# Designing a nanobody against an EscE/YscE/SsaE co-chaperone

The target is an EscE/YscE/SsaE family type III secretion system needle protein co-chaperone from Endozoicomonadaceae.

Target sequence: MGKINNQTSQEEIKISELEERLIHDQSSDFRDHLMSQLFDQLIKLKNLRNKGMSPEEYNRIESLILAVSAAGETVSKAWDKHHKKSLQPSI

Starting nanobody, numbered sequentially along the chain: QVQLQESGGGLVQAGGSLRLSCAASGYPVSKLIMGWYRQAPGKEREFVAAINNFGQIAYADSVKGRFTISRDNAKNTVYLQMNSLKPEDTAVYYCAAVDFYDPSTEYWGQGTQVTVSS

Computed backbone of the complex, before any changes:
């Protein structure tokens, strides 16, 4: 559809490669690996808040925490889209 | 609304063990990041351990190998087994809960005192 820009096509290939791996992740091992990495980052970021940082540093850490949470939501929804048979949306 | 109640604190000699419990109500612990934090007198609250909804676990470096977090979904309870206790582990221990997907909302218990005598 919008395949006029080669850079856009290359970025779509990268996104589709991640989704492709999640599609083939029947055991949820790949999903769980990604979520483990995001969980570790979330804990590290929250732990940094407890070291008496400036308001600017605190806000930056909070933004990163929200970004990690959003990334995890994206991974989880992408996995669910292809593996939740009892709740698959009707077309 | 998640409510958390810690128990199992007390006085113990160095090298000893304690097991803390955190009973949760209002929401399943299996859907939350459940964690333990501690605060010693005159210090900021610090992270100890956490377990997420997939069963993955993180520890602070200072407690690795000595403390074990676990979860019993049927009892809606999280535990902290503390072994090889040191005087520097003396603190009020707090149970905390957070939804990974709404990480700015944190639920806290009232705390339980752990005192490790030398």
């Amino acid at each position: 559809m919008g395949k006029i820009n080669n850079q856009t096509s290359q970025e779509e290939i990268k996104i589709s490669e991640l989704e492709e791996r999640l599609i083939h992740d029947q055991s949820s091992d790949f999903r769980d690996h990604l979520m483990s990495q995001l969980f570790d980052q979330l804990i590290k970021l929250k732990n940094l808040r407890n070291k008496g940082m400036s308001p600017e540093e605190y806000n930056r850490i909070e933004s990163l925490i929200l970004a990690v949470s959003a990334a995890g939501e994206t991974v989880s929804k992408a996995w669910d889209k292809h593996h939740k048979k009892s709740l698959q949306p009707s077309i | 609304q998640v409510q958390l109640q810690e128990s199992g604190g007390g006085l113990v000699q160095a090298g000893g063990s304690l097991r803390l419990s955190c009973a949760a109500s209002g929401y399943p612990v299996s859907k939350l990041i459940m964690g333990w934090y501690r605060q010693a007198p005159g210090k900021e609250r610090e992270f100890v351990a956490a377990i997420n909804n997939f069963g993955q676990i993180a520890y602070a470096d200072s407690v690795k190998g000595r403390f074990t977090i676990s979860r019993d979904n049927a009892k809606n309870t999280v535990y902290l087994q503390m072994n090889s206790l040191k005087p520097e582990d003396t603190a009020v221990y707090y149970c905390a809960a957070v939804d990974f997907y709404d990480p700015s909302t944190e639920y806290w218990g009232q705390g339980t005192q752990v005192t490790v005598s030398s």

The structures and binding effects described here may be plausible, but all are computed and none is measured.

## The CDR2 and CDR3 loops

The first candidate carries F54W in CDR2 with F100Y and E106K in CDR3, and is predicted to bind far more weakly than the starting design. Originally, binder F54 rests on target M35, F100 sits among target M35, L38, L42 and V68, and E106 forms salt bridges with target K46 and R49. The candidate has no reliable pose. A lysine facing two positive residues is a likely liability, though the aromatic replacements may also contribute. The starting design remains the template, the best design so far, on which the next candidate is built.

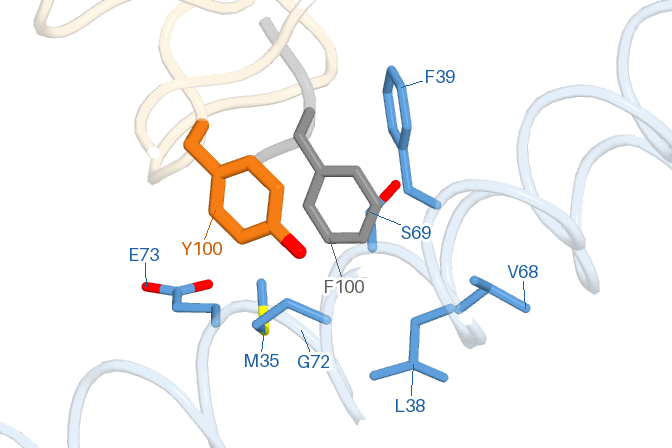
F100Y beside target M35, L38, F39 and S69, with the old side chain gray, the new one orange and target residues blue. Only one of the repeated predictions is pictured each time, with dashes for its possible hydrogen bonds; only those that persist from model to model count as bonds in the text.

With I57Q in CDR2, predicted binding is essentially unchanged, and the template stays. The isoleucine only grazes target F39, and the glutamine makes no lasting contact. Elsewhere, binder Y37 gains a hydrogen bond to target N47 while binder Q56 loses one to the backbone of target S36, changes that may offset each other.

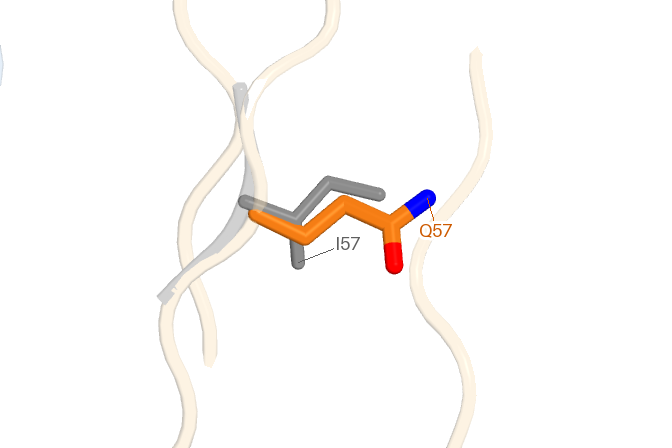
I57Q, with the old binder laid onto the new pose and no target residue near enough to draw.

F54Y alone is predicted to strengthen binding. The ring keeps its contact with target M35 and now also lies against target R31. Tyrosine probably suits this spot because it preserves aromatic packing on the methionine while offering a polar tip near the arginine. This candidate becomes the template.

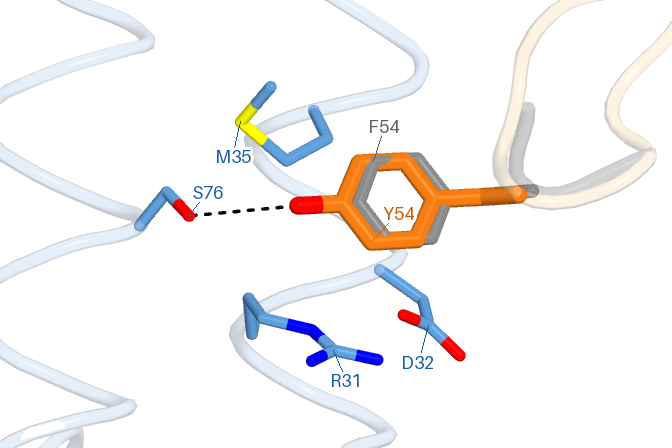
F54Y with target R31, D32, M35 and S76.

The CDR3 replacement P103D is strongly disfavored by the calculation. Proline packs against target I65, L66 and S69, and its backbone hydrogen-bonds to target K46. Aspartate trades all of this for a salt bridge with K46, and binder Y54, Q56 and V98 lose contacts too. A charge pair apparently cannot make up for the nonpolar packing, or perhaps for the loop shape that proline imposes.

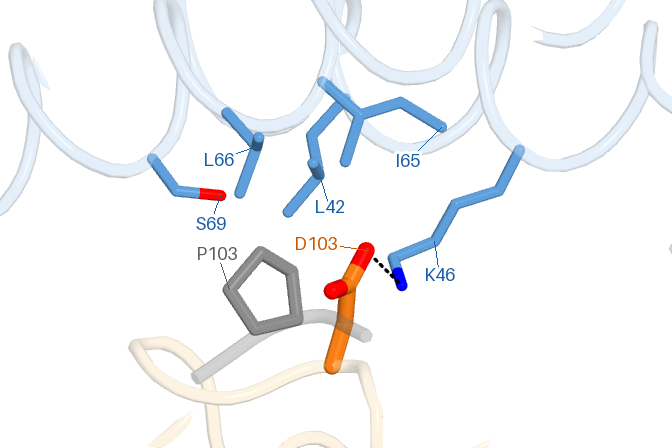
P103D among target K46, I65, L66 and S69.

A candidate combining A58V in CDR2 with F100W and S104M in CDR3 is predicted to bind more tightly. Where alanine meets only target F39, V58 also reaches D40 and I43. W100 retains most of the phenylalanine's contacts, exchanges target V68 for F39, and adds a hydrogen bond to the backbone of target S69. M104 lies along target E62, I65 and L66, a surface that serine hardly reaches.

Each larger side chain seems to cover more of the target's helices, although their separate contributions are unknown. All three enter the template.

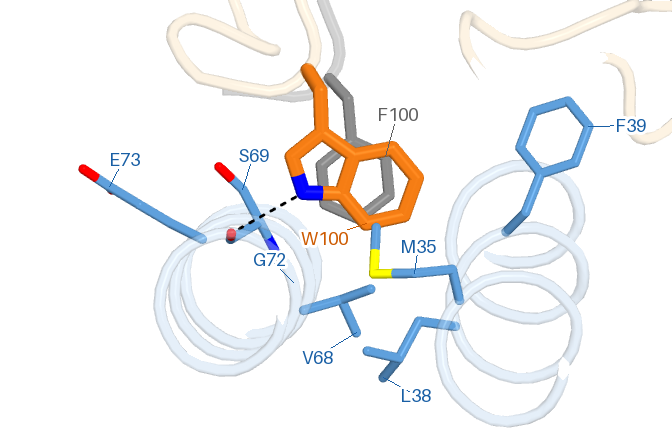
F100W surrounded by target M35, L38, F39, S69 and G72.

N52P in CDR2, together with V98L and Y101W in CDR3, is predicted to weaken binding greatly. Position 52 still touches target F39, position 98 still touches K46, and W101 adds S76 to the existing contact with E73. Binder Q56, however, loses its hydrogen bonds to the backbone of target D32 and S36, and bonds to S36 through its own backbone instead. Proline may distort CDR2, but the local contacts do little to explain so large a drop.

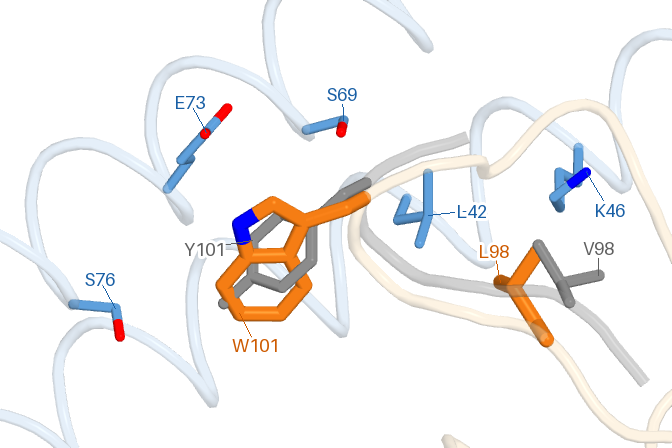
Y101W and V98L near target K46, S69, E73 and S76.

The calculation also strongly disfavors the combination of I51W, I57T and Y101S. Both CDR2 positions stay at the fringe of target F39, and serine gives up the tyrosine's packing on target E73. Hydrogen bonds to the target backbone disappear, from binder Q56 to D32 and S36 and from binder W100 to S69. One possible cause is indirect: a bulky residue at 51 could shift the loop that presents Q56.

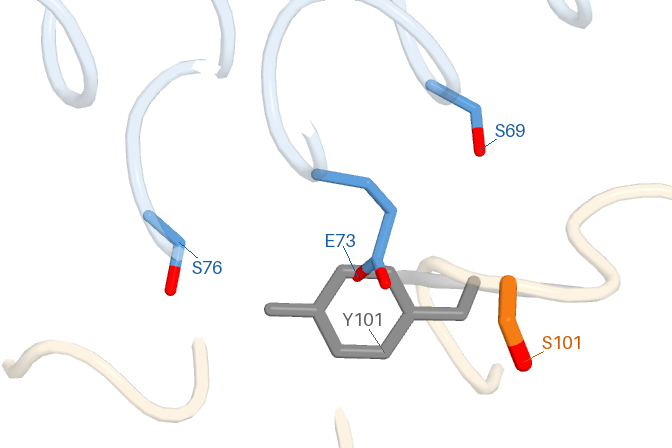
Y101S with target S69, E73 and S76.

With Y54R, Q56V and Y101R, the nanobody is predicted to bind much more weakly. In the current template, Y54 packs against target R31 and M35 and hydrogen-bonds to S76. Arginine loses these contacts and puts a positive charge near R31. V56 touches target S36 and F39, but its side chain cannot form glutamine's hydrogen bonds. R101 stays against target E73, while binder W100 loses its bond to the S69 backbone. Repulsion and lost polar contacts in CDR2 are plausible causes.

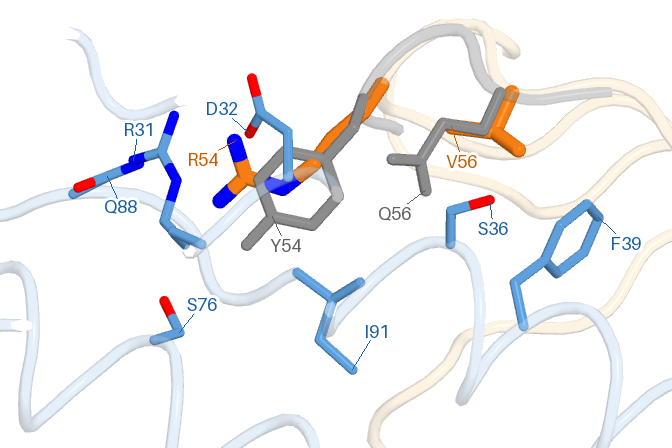
Y54R and Q56V beside target R31, D32, S36 and F39.

Q56G, V98A and W100D together are predicted to weaken binding sharply. Glycine removes the hydrogen bonds to target D32 and S36, and alanine scarcely reaches target K46. D100 keeps a backbone hydrogen bond to target S69 but none of the tryptophan's packing on M35, L38, F39 and L42. A short, charged side chain is probably a poor match for that hydrophobic patch, though all three replacements remove contacts.

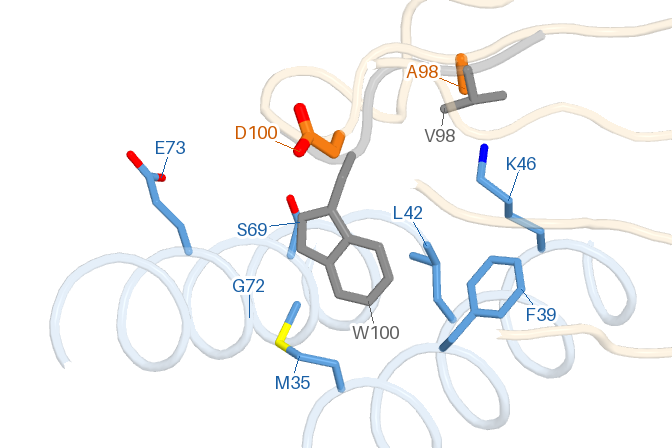
W100D and V98A with target M35, F39, L42, K46 and S69.

## Around target F39, K46 and R49

The candidate with A50V and N52E in CDR2 and E106H in CDR3 is heavily disfavored by the calculation. In the template, A50 lies at the edge of target F39 and I43, N52 rests on F39, and E106 pairs with K46 and R49. No dependable pose emerges, so any explanation is tentative. Histidine lacks the negative charge for those salt bridges, glutamate puts a charge beside a nonpolar ring, and valine may crowd the interface.

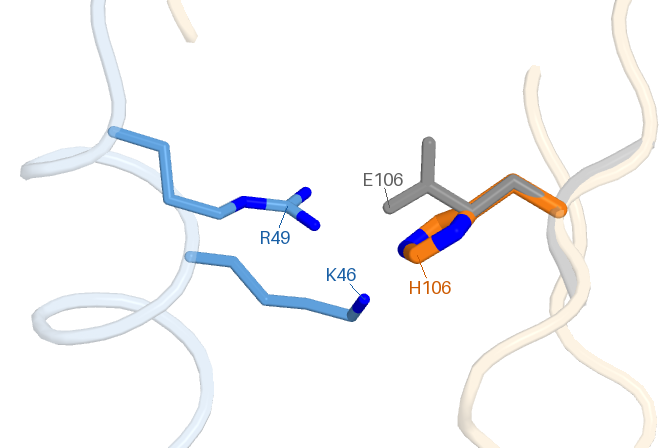
E106H near target K46 and R49, with the variant laid onto the template's pose.

I57K leaves predicted binding about where it is and is not carried forward. Lysine, like isoleucine, only skims target F39, and binder W100 picks up a contact with target V68. Together with the glutamine result, this suggests that position 57 is peripheral and tolerates polar side chains.

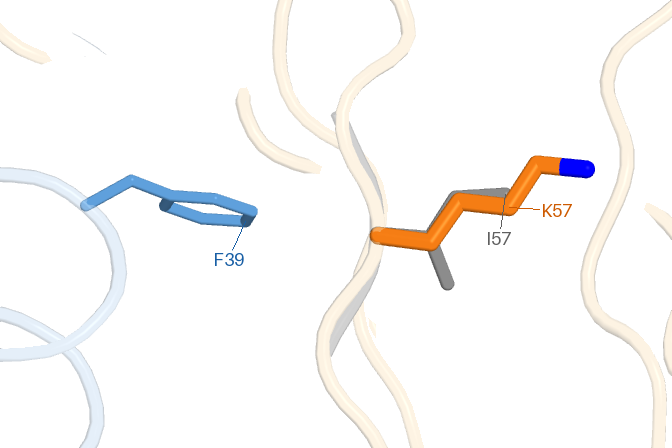
I57K beside target F39.

Combining I51L, Y101L and E106Y gives a candidate predicted to bind far more weakly. L51 remains marginal to target F39, and L101 keeps the contact with target E73. Y106 leans on target K46, but the salt bridges to K46 and R49 are gone, which is the most evident chemical loss. Binder Q56 also loses its bond to the S36 backbone, and binder M104 comes away from target L66.

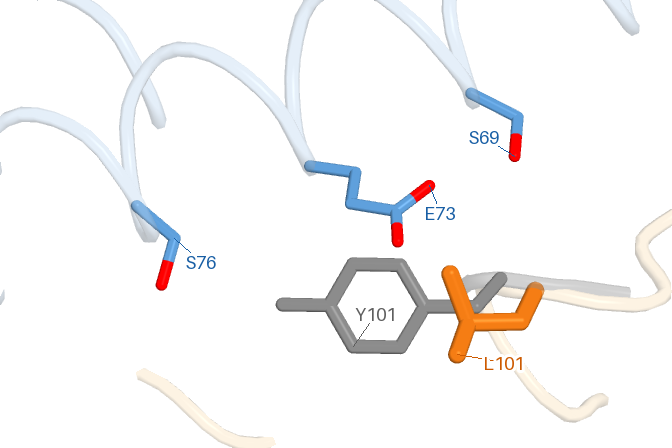
Y101L with target S69, E73 and S76.

On its own, I51N is predicted to weaken binding. Neither side chain does more than brush target F39, yet binder Q56 loses its hydrogen bonds to the backbone of D32 and S36 and settles against F39. I51 may therefore matter as a hydrophobic support for CDR2, holding other residues in position.

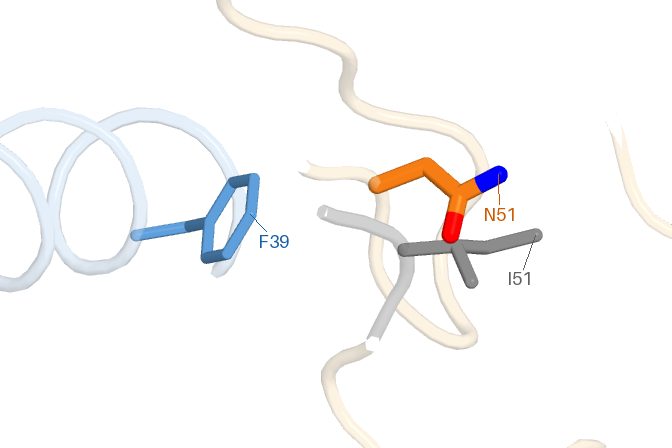
I51N near target F39.

A50V, N52S and P103E are strongly disfavored as a set. The calculation cannot place this candidate with confidence, so its contacts are unknown. The CDR2 replacements alter residues next to target F39, and glutamate removes the proline that covers target I65, L66 and S69. The result agrees with that of P103D, although position 103 is not isolated here.

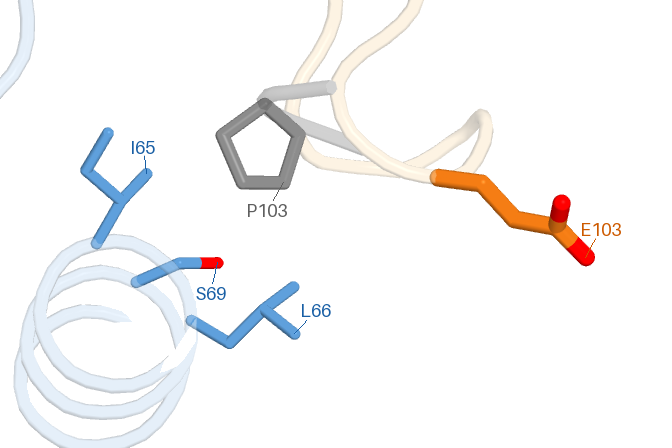
P103E by target I65, L66 and S69, with the variant laid onto the template's pose.

For A50M, W100F and E106Y, the prediction is much weaker binding, again without a trustworthy pose. Phenylalanine at 100 is compatible with the starting interface, so it seems unlikely to be the whole cause. Tyrosine at 106 removes the charge partner of target K46 and R49, and methionine at 50 may be too long for the space beside target F39 and I43.

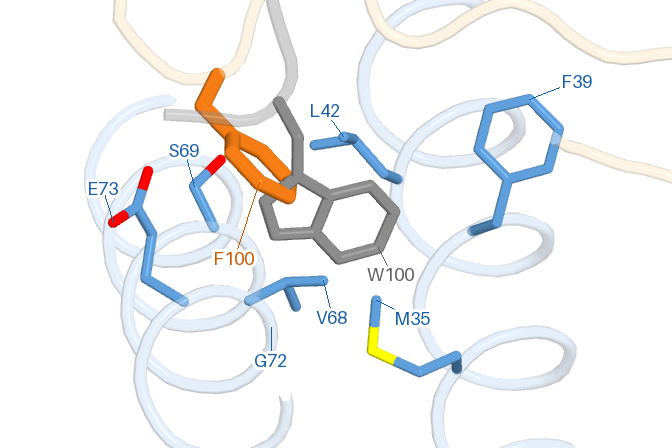
W100F among target M35, F39, L42, V68 and S69.

## The rim of CDR3, then CDR1 and CDR2

The CDR3 replacements V98T, D99T and Y101K are favored by the calculation, and all pass into the template. T99 packs against I91 in a target loop, where aspartate has no stable contact. In contrast, T98 draws back from target K46, K101 only grazes S69 and E73, and binder W100 loses its bond to the S69 backbone.

These contacts do not readily explain the gain. Removing an acid and adding a lysine might suit the neighborhood of target E73, but no salt bridge to it appears.

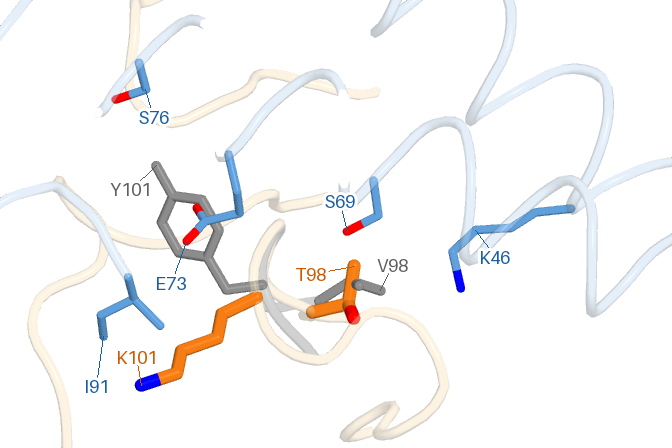
Y101K and V98T with target K46, S69, E73 and I91.

Y27R in CDR1, with I51A and I57R in CDR2, is predicted to weaken binding relative to this new template. R27 loses the tyrosine's faint contact with target I91, and positions 51 and 57 remain on the margin of F39. Binder A50 gains packing on target F39 and I43, while Q56 loses its bond to the S36 backbone. Given the earlier single replacements, the loss of I51 is a likelier cause than the change at 57, and the effect of Y27R is unresolved.

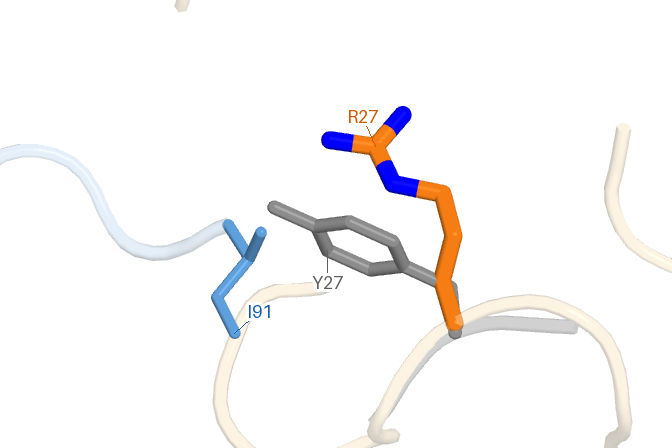
Y27R near target I91.

A candidate bearing K31S and I33R in CDR1 and Y54Q in CDR2 is predicted to bind far more weakly, and its pose is uncertain. Binder K31 has no persistent contact to lose, but I33 packs on target F39, and Y54 engages R31, M35 and S76. Arginine probably suits the F39 surface poorly, while glutamine lacks the ring that lies against M35.

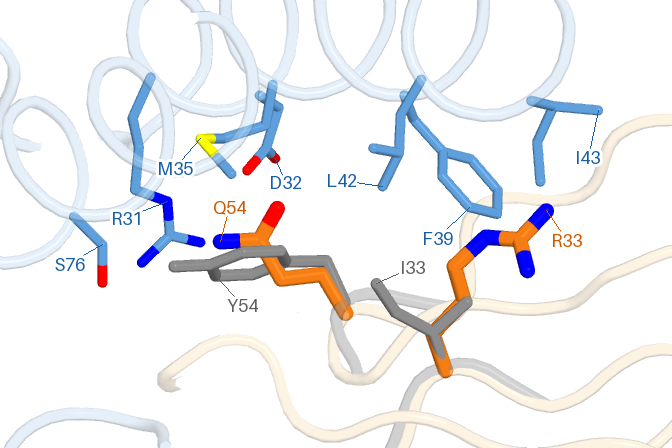
Y54Q and I33R near target R31, M35, F39 and S76, with the variant laid onto the template's pose.

N52Y, Y54T and K101F are strongly disfavored by the calculation, which yields no convincing pose. Tyrosine may be too bulky where N52 meets target F39, and threonine is probably too short to reproduce the contacts of Y54. K101 has little contact with the target, and earlier templates accommodate a ring there, so the CDR2 replacements are the likelier causes.

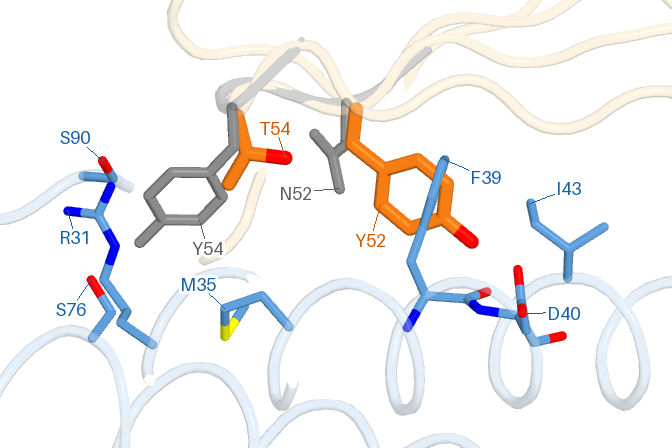
N52Y and Y54T near target R31, M35, F39 and I43, with the variant laid onto the template's pose.

## The whole interface

The best design is the template formed by adding V98T, D99T and Y101K to the earlier F54Y, A58V, F100W and S104M. It is predicted to bind far more tightly than the starting nanobody, and its interface is modelled with confidence.

Final sequence: QVQLQESGGGLVQAGGSLRLSCAASGYPVSKLIMGWYRQAPGKEREFVAAINNYGQIVYADSVKGRFTISRDNAKNTVYLQMNSLKPEDTAVYYCAATTWKDPMTEYWGQGTQVTVSS

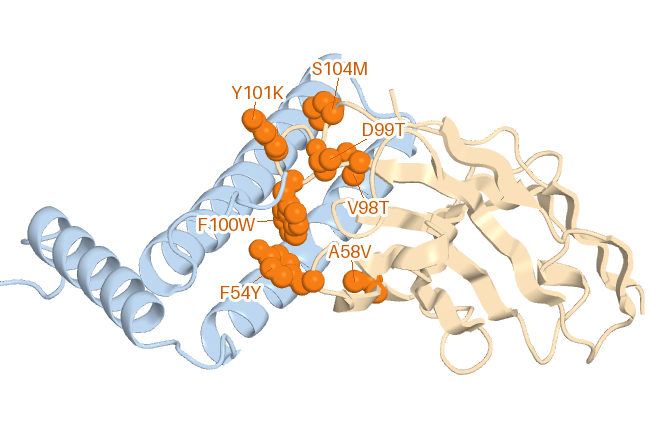
The final complex, with the target pale blue, the binder pale orange and side chains that differ from the start as orange spheres.

The predictions favor broad nonpolar coverage of the target's helices. Binder position 100 calls for a large aromatic side chain against target M35, L38, F39 and L42. Binder I33, N52 and V58 gather around F39, and framework F47 covers I43 and N47. Proline at 103 and methionine at 104 cover target I65 and L66. The support for V58, W100 and M104 applies to them as a group, as does that for T98, T99 and K101.

Around this core, the favored designs have tyrosine at 54 against target R31 and M35, glutamine at 56 bonding to the backbone of D32 and S36, and glutamate at 106 pairing with K46 and R49. They also retain I51, despite its minimal contact, whereas position 57 accepts glutamine or lysine with little predicted effect.

The clearest things to avoid are aspartate at 103 and asparagine at 51, each disfavored on its own. Combined replacements also argue, less directly, against a charge at 33 or 100, a positive or nonaromatic residue at 54, a larger residue at 50, and the loss of N52, Q56 or the acid at 106.